The target, an inhibitor of apoptosis repeat-containing protein from Hydnaceae, posed a problem of mixed chemistry. Its site combined an exposed strand edge and a few hydrophobic side chains with acidic loops and arginines, so a binder had to cover nonpolar surface while replacing the water around polar groups.

Target sequence: MAPNYRYYTHRLASFDSQTISVVPTKGSRAAKSITFTWPHPPTFGATPRTLAAAGFYFAPEQGSGDRVVCFFCDVGLANWEKTDSPFEEHYTRNEDGCPWAAARCSLEKDRVKRGKTFIWKFSSPSRIPTDPARYNVRLRTFKGWPYDKAKGHNCTSKALARAGFVFAPDDDGYEDMAKCFYCDRELSGWSPDDDPL

The starting design, an 85-residue minibinder: SVRMVKNKFKSPSAAMKFLISILPNIDRLSIEDVEILIEIAEDSLKELEKSNVSEEEYKILKKFFEETKKYLEEKLEEKKEEEGQ

Folding the sequences together gives this model.
């Protein structure tokens, strides 16, 4: 089965290895396979977990052995260094064009480290979860939400986005998973009468 | 440092959608990132000539990539002046 990079677990798994075919120069020789593994140690800010969380999957090629691509907007990034943050590299380039960069990655601007955890610090009213623009970026993540056309189903994409959720589906029964990155709730198995609030 | 790299697009239309999504962020992009976007527009013009899209689609896509390339080249020169001091 081909992976579905809409799914976090599939993006994460892409970092185990990737094999590409390279056609040699003219002749009768068969295509060569080159296998890449994620080349940077776990002390990097860019790890398989942080890259996948930022929307990236591993997509190496010759000359770009650490190339990643966003599942949502198709931006390709490479040449990662130890202190680079996948969240920052994503939202600085495409916050206005990528719903995942806007709704997930840019939230790192609003976090301030406090010991082993963080607190929320919003630089303006436009950054708070109830702001209409913040609601709209979350709503744009709900492309493909299964319950917008179901008669009588209260858990619409609008209702979930209003409640602070983004659509973060996965396989194995989590195809309707939604996550709130403000309160860390992760919910699936939505029934028609559920209240997202 | 991290830099944008070319992606393989399924079609010239897919490349157009990517460019439309990222162009509003142009002021945030590095010189190197903008150079990659110019290469994407150039590669897309080449792929368009190989494609079997309709004549109407061809005219729209060709105009888009040519105008986008020109815009990116202008932005590239502006950024070089700002950094070249």
């Amino acid at each position: 089965m081909a992976p579905n990079y809409r799914y976090y677990t599939h993006r994460l798994a892409s970092f185990d290895s990737q094999t590409i075919s390279v056609v040699p120069t003219k002749g009768s020789r068969a295509a060569k396979s080159i296998t890449f593994t994620w080349p940077h140690p776990p002390t990097f800010g860019a790890t398989p977990r942080t890259l996948a969380a930022a929307g990236f999957y591993f997509a190496p090629e010759q000359g770009s052995g650490d190339r990643v691509v966003c599942f949502f907007c198709d931006v390709g990034l490479a040449n990662w260094e130890k202190t680079d943050s996948p969240f920052e590299e994503h939202y600085t380039r495409n916050e206005d064009g990528c719903p995942w960069a806007a709704a997930r990655c840019s939230l790192e601007k609003d976090r301030v480290k406090r010991g082993k955890t963080f607190i929320w610090k919003f630089s303006s009213p436009s950054r708070i979860p109830t702001d209409p623009a913040r609601y709209n970026v979350r709503l744009r993540t709900f492309k493909g939400w299964p319950y917008d056309k179901a008669k009588g189903h209260n858990c619409t994409s609008k209702a979930l986005a209003r409640a602070g959720f983004v659509f973060a589906p996965d396989d194995d029964g989590y195809e309707d998973m939604a996550k709130c990155f403000y309160c860390d709730r992760e919910l699936s198995g939505w029934s028609p009468d559920d209240d997202p609030l | 440092s991290v830099r944008m790299v070319k992606n393989k697009f399924k079609s010239p239309s897919a490349a157009m959608k990517f460019l439309i999504s990222i162009l509003p962020n142009i002021d945030r992009l590095s010189i190197e990132d903008v150079e990659i976007l110019i290469e994407i527009a150039e590669d897309s013009l080449k792929e368009l000539e190989k494609s079997n899209v309709s004549e109407e689609e061809y005219k729209i896509l060709k105009k888009f990539f040519e105008e986008t390339k020109k815009y990116l080249e202008e932005k590239l020169e502006e950024k070089k002046e700002e950094e070249g001091q």

All structures and binding effects here were computed rather than measured, and may be mistaken.

For binding to the target, Asn25→Gln was predicted to be inconsequential. Asn25, in the binder's first helix, lay against target Arg93 and hydrogen-bonded to target Asn94. Glutamine touched both and reached target Asp96, bonding to its backbone instead. The longer amide apparently made an even trade, and the starting design was kept.

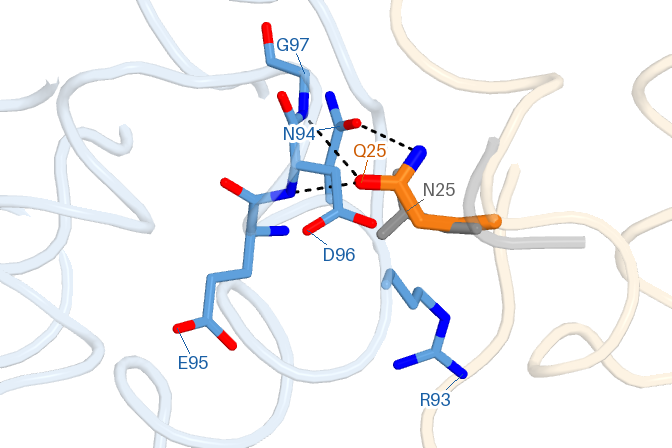
Asn25→Gln, with the old side chain in gray, the new one in orange, and target Arg93 through Gly97 in blue. In every panel, a dashed line is a polar contact in that particular model; the text counts only contacts that most of the models share.

The thing to know about Asp33→Glu is that it weakened the modelled interaction. Asp33, in the binder's second helix, formed a salt bridge with target Arg93. Glutamate kept the bridge and added packing, while binder Asn7 lost its hydrogen bond to target Arg67. The local contacts did not explain the decline, though the extra methylene may have shifted the binder.

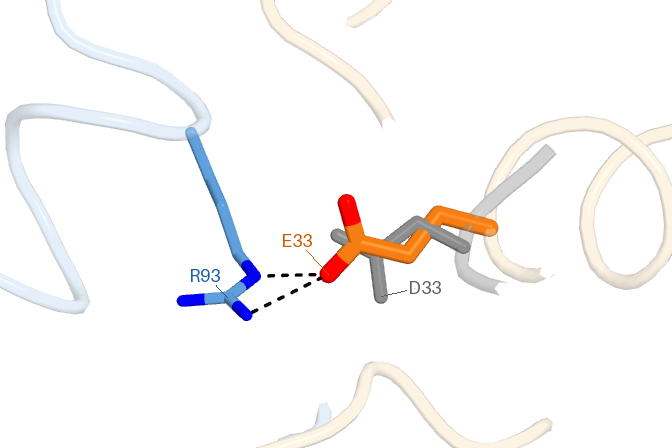
Asp33→Glu beside target Arg93.

All told, the Asn25→Val mutant was predicted to bind far more weakly. No reliable bound arrangement emerged. Valine cannot make asparagine's side-chain hydrogen bond to target Asn94, and its β-branched shape suits helices poorly, so both chemistry and shape may have contributed.

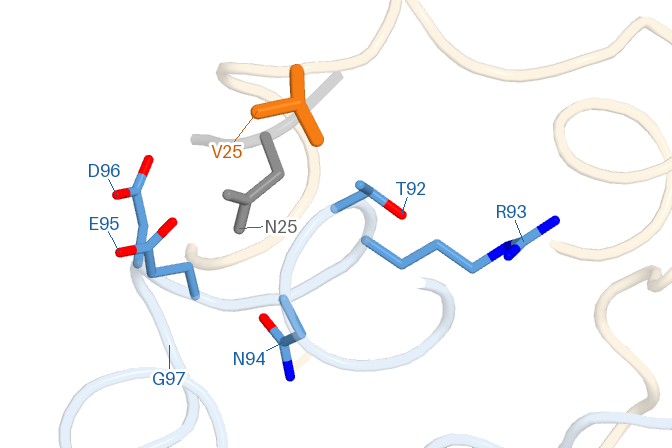
Asn25→Val with target Thr92 through Gly97.

Asp33→Lys seemed to hurt predicted binding severely. The binder could no longer be placed with confidence. A positive charge had replaced the carboxylate paired with target Arg93, presumably turning attraction into repulsion.

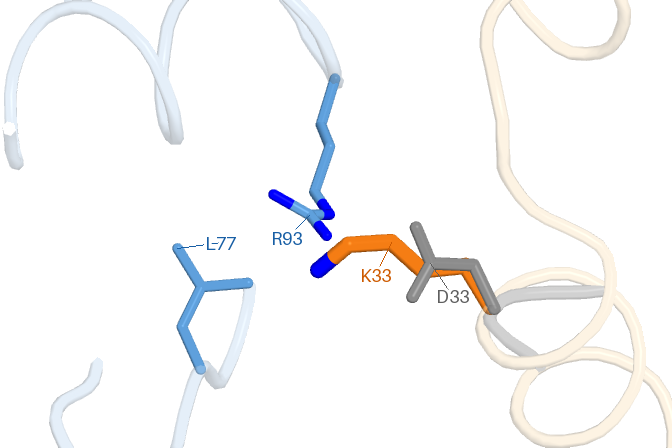
Asp33→Lys, laid onto the earlier design's pose, with target Leu77 and Arg93.

For computed binding, Ser1→Pro made little difference, and it was not kept. The backbone of the binder's first residue had hydrogen-bonded to target Asn79 and Glu81, and proline retained only the bond to Asn79. This position worked through its main chain, which may explain the tolerance.

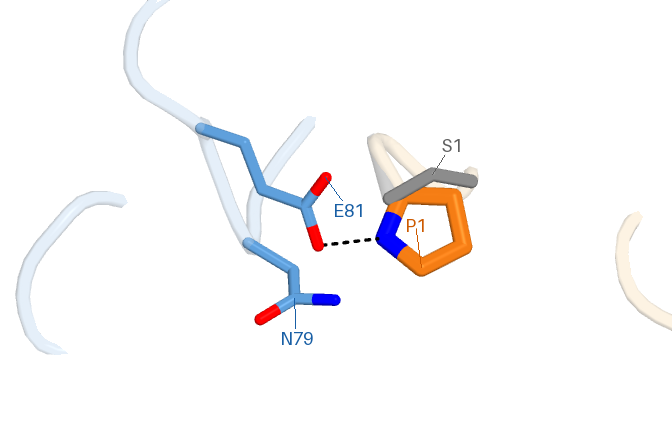
Ser1→Pro with target Asn79 and Glu81.

The main point about Asn25→Tyr is that it greatly weakened the predicted interaction. The mutant had no dependable pose. The bulky ring probably could not reproduce the amide's fit against target Arg93 and Asn94. Together with glutamine and valine, it suggested that this position preferred an amide of modest size.

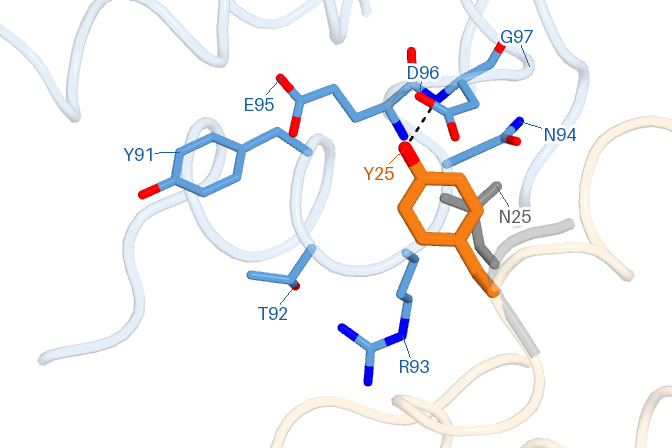
Asn25→Tyr with target Tyr91 through Gly97.

Overall, the Asp33→Asn mutant was expected to bind much more weakly. The salt bridge with target Arg93 dwindled to a glancing contact, and binder Asn7 again lost its bond to target Arg67. Asparagine is nearly aspartate's size but neutral, so the charge appeared to matter most, with glutamate's result suggesting that length mattered too.

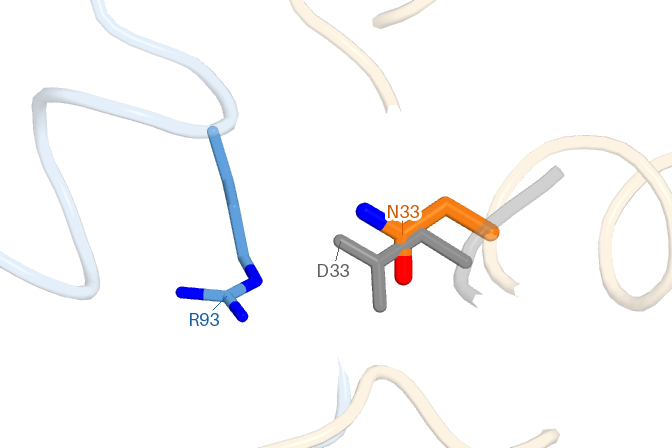
Asp33→Asn beside target Arg93.

Ser1→Met/Arg3→Gln/Asn25→Lys/Arg28→Leu appeared to do great harm to modelled binding. No trustworthy complex was obtained. Binder Ser1 and Arg3 had used their backbones, whereas in the first helix the substitutions removed Asn25's amide and Arg28's salt bridge with target Asp96. Those losses were plausible causes, but no substitution was isolated.

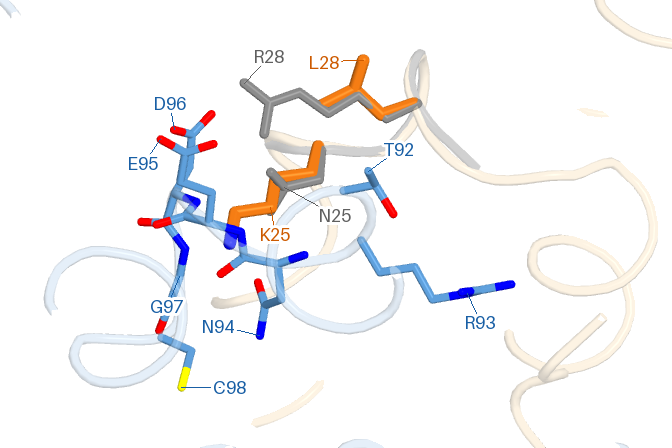
Asn25→Lys/Arg28→Leu, laid onto the earlier design's pose, with target Thr92 through Cys98.

For binding to the target, Met4→Tyr was predicted to be harmful. Met4, in the binder's N-terminal tail, rested on target Val75, and tyrosine also reached target Leu77 and Arg93. The tail gained contacts elsewhere, but binder Phe18, Ser21 and Ile22 lost their packing against target Asp74, Gly97 and Asn94, respectively. The ring may have made room for itself at the first helix's expense.

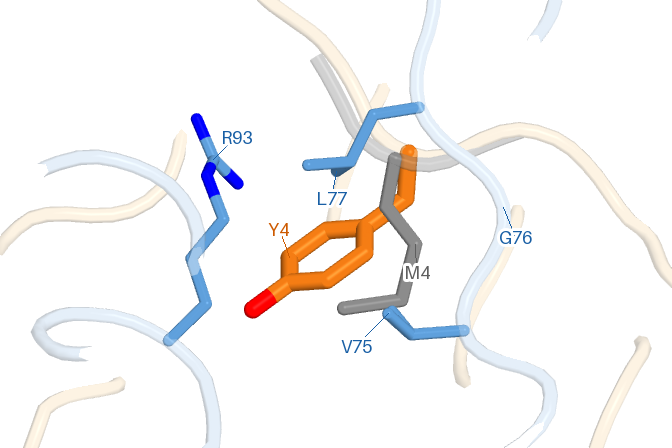
Met4→Tyr with target Val75, Gly76, Leu77 and Arg93.

The thing to know about Pro24→Lys is that it strengthened the computed interaction. Pro24, in the binder's first helix, had no consistent contact with the target. Lysine lay against target Asp96, and binder Ser21 gained hydrogen bonds to target Asn94 and the backbone of target Gly97. Removing proline may have let the helix settle, and a positive charge should suit this acidic loop, although lysine formed no salt bridge. This mutant became the best design so far.

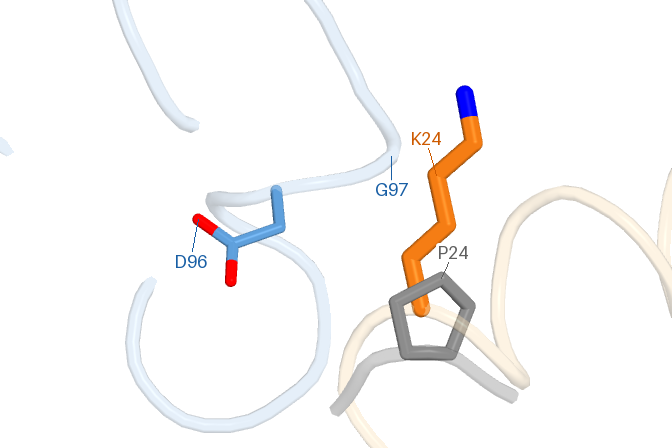
Pro24→Lys with target Asp96 and Gly97.

All told, the Asn7→Tyr mutant was predicted to bind about as well as the best design so far. In the binder's tail, Asn7 had touched target Val69 and hydrogen-bonded to target Arg67 and the backbone of target Asp74. Tyrosine exchanged the Arg67 bond for packing, kept the other contacts, and engaged Asp74 further. The gains and loss seemingly balanced, and Asn7 stayed.

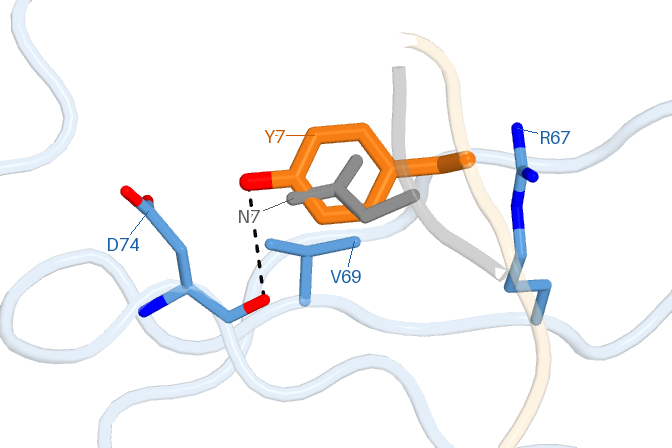
Asn7→Tyr with target Arg67, Val69 and Asp74.

Ser1→His/Phe18→Lys/Lys24→Arg/Arg28→Ile seemed to damage predicted binding badly. The binder's placement became uncertain. Besides altering its first residue and its contact at position 24, the mutant gave up Phe18's ring against target Asp74 and Val75, and Arg28's salt bridges with target Glu95 and Asp96. Either loss could have mattered, but the effects were inseparable.

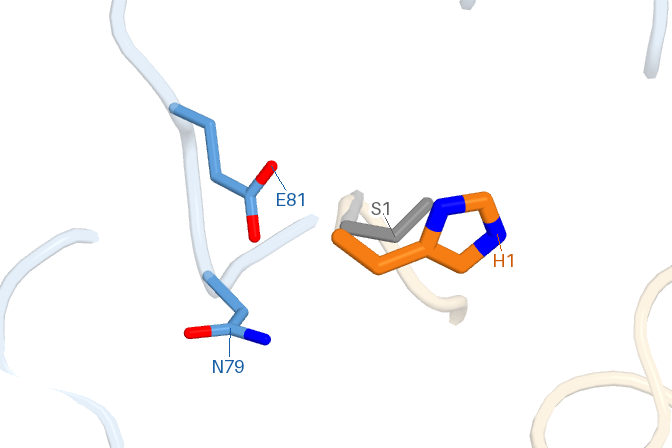
Ser1→His with target Asn79 and Glu81.

For modelled binding, Val2→Met/Val5→Ile/Ile22→Phe/Leu29→Ile was very harmful. No convincing pose remained. Binder Val2 had sat among target Leu77, Trp80, Asp84 and Glu89, and binder Val5 along the target's strand edge. Binder Ile22 and Leu29 had touched target Asn94 and Arg93, respectively. Every side chain stayed hydrophobic but three grew, making crowding a possible cause.

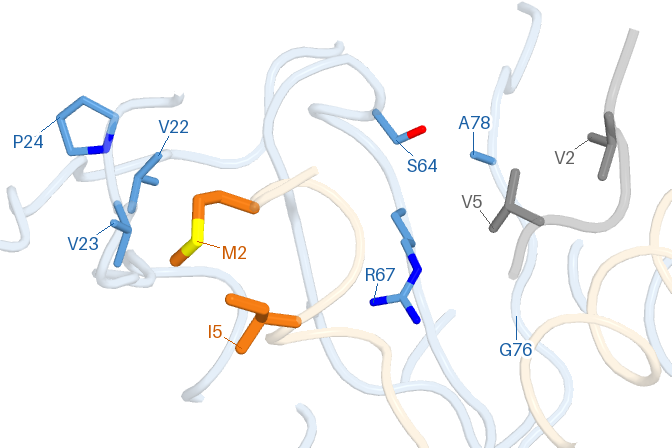
Val2→Met/Val5→Ile, laid onto the earlier design's pose, with target residues including Ser64, Arg67, Gly76 and Ala78.

What matters about Val2→Ala is that it strengthened the predicted interaction. Alanine still touched target Trp80 and Glu89, but gave up packing with target Leu77 and Asp84 and the backbone pairing with target Asn79. Its backbone now hydrogen-bonded to target Asp84 and Glu89 as well as Arg93. Binder Ser1 switched a bond from target Asn79 to Asp84, while binder Asn7 lost its bond to target Arg67. The small methyl probably let the main chain settle closer to the pocket's acids. Ala2 was carried forward with Lys24.

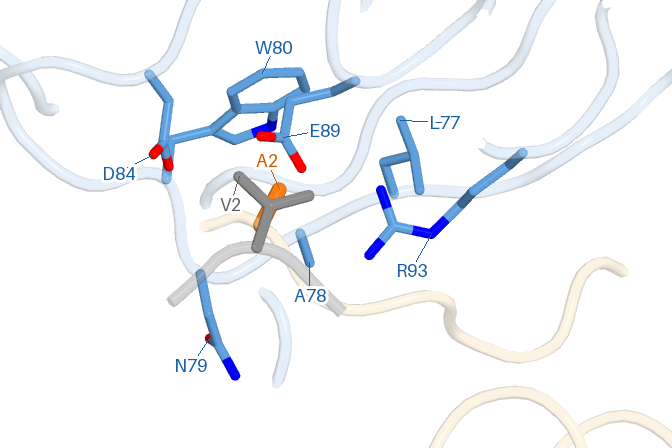
Val2→Ala with target Leu77 through Trp80, Asp84, Glu89 and Arg93.

Taken as a whole, the Ala2→Val/Met4→Gln/Phe9→Lys/Leu29→Val mutant was computed to bind far more weakly. Its contacts could not be read reliably. It reversed the alanine substitution, put polar groups where binder Met4 and Phe9 had met target Val75 and Asp74, and shortened the loop residue against target Arg93. Earlier designs had docked with Val2, so that reversal alone seemed an insufficient explanation.

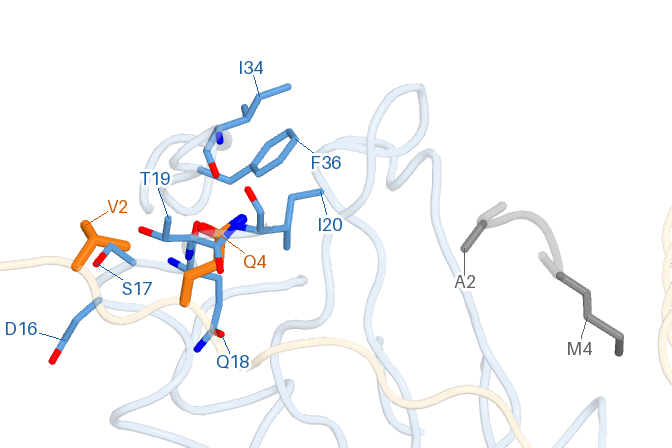
Ala2→Val/Met4→Gln, laid onto the earlier design's pose, with target Asp16 through Ile20, Ile34 and Phe36.

Met4→Ile/Lys6→Pro/Asn7→Val/Lys8→Asp seemed to help predicted binding. In the binder's tail, Ile4 leaned on target Arg93 instead of Val75. Pro6 preserved the backbone bond to target Arg67 and may have stiffened the chain. Val7 still touched target Val69 but lost the bond to target Asp74. Where Lys8 had only grazed target Arg67, Asp8 formed a salt bridge with it, despite the like charge of target Glu61 nearby. That bridge was a plausible contributor, though no substitution could be credited alone. All four were kept.

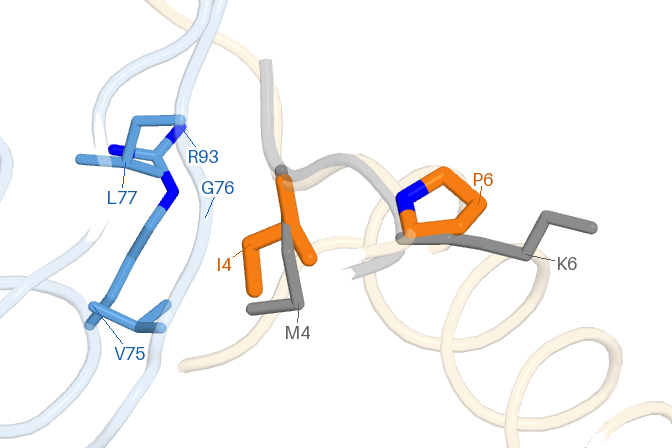
Met4→Ile/Lys6→Pro with target Val75, Gly76, Leu77 and Arg93.

For binding to the target, Ala2→His/Val5→Trp/Ser21→Thr/Leu29→Glu was predicted to be severely harmful. No well-defined complex resulted. Large rings replaced the binder's compact side chains beside target Trp80 and along target Gly76 to Ala78, which could have dislodged the tail. The mutant also branched the residue bonding to target Asn94 and Gly97 and replaced a hydrophobic neighbour of target Arg93 with an acid, so the cause remained unresolved.

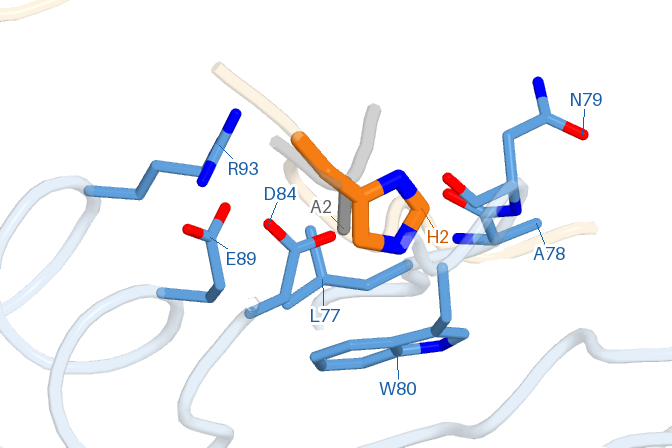
Ala2→His, laid onto the earlier design's pose, with target Leu77 through Trp80, Asp84, Glu89 and Arg93.

The best design overall carried Val2→Ala/Met4→Ile/Lys6→Pro/Asn7→Val/Lys8→Asp/Pro24→Lys. It had a confidently modelled interface and was predicted to bind far better than the start.

Its sequence: SARIVPVDFKSPSAAMKFLISILKNIDRLSIEDVEILIEIAEDSLKELEKSNVSEEEYKILKKFFEETKKYLEEKLEEKKEEEGQ

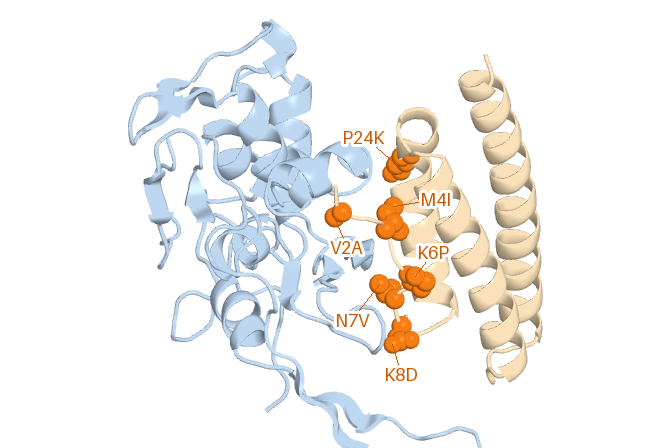
The whole final complex, with the target in pale blue, the binder in pale orange, and side chains that differ from the start as orange spheres.

The predictions favored a binder tail with alanine at position 2, beside target Trp80 and Glu89, and with the backbone of positions 3 and 5 paired to target Ala78 and Gly76. Ile4, Pro6, Val7 and Asp8 were favored as a set, with the acid facing target Arg67. Positions 1 and 7 showed some tolerance.

Against the target's Asn94 to Gly97 loop, the predictions favored a binder helix with lysine rather than proline at 24 and an amide at 25. At binder position 33 they favored aspartate, paired with target Arg93, over a longer, neutral or positive side chain. Binder Val5, Phe18, Ile22 and Leu29 supplied packing, Ser21 hydrogen bonds and Arg28 salt bridges, though these were changed only in combinations. The predictions argued against tyrosine at 4, valine or tyrosine at 25 and, less certainly, added bulk at 2 and 5.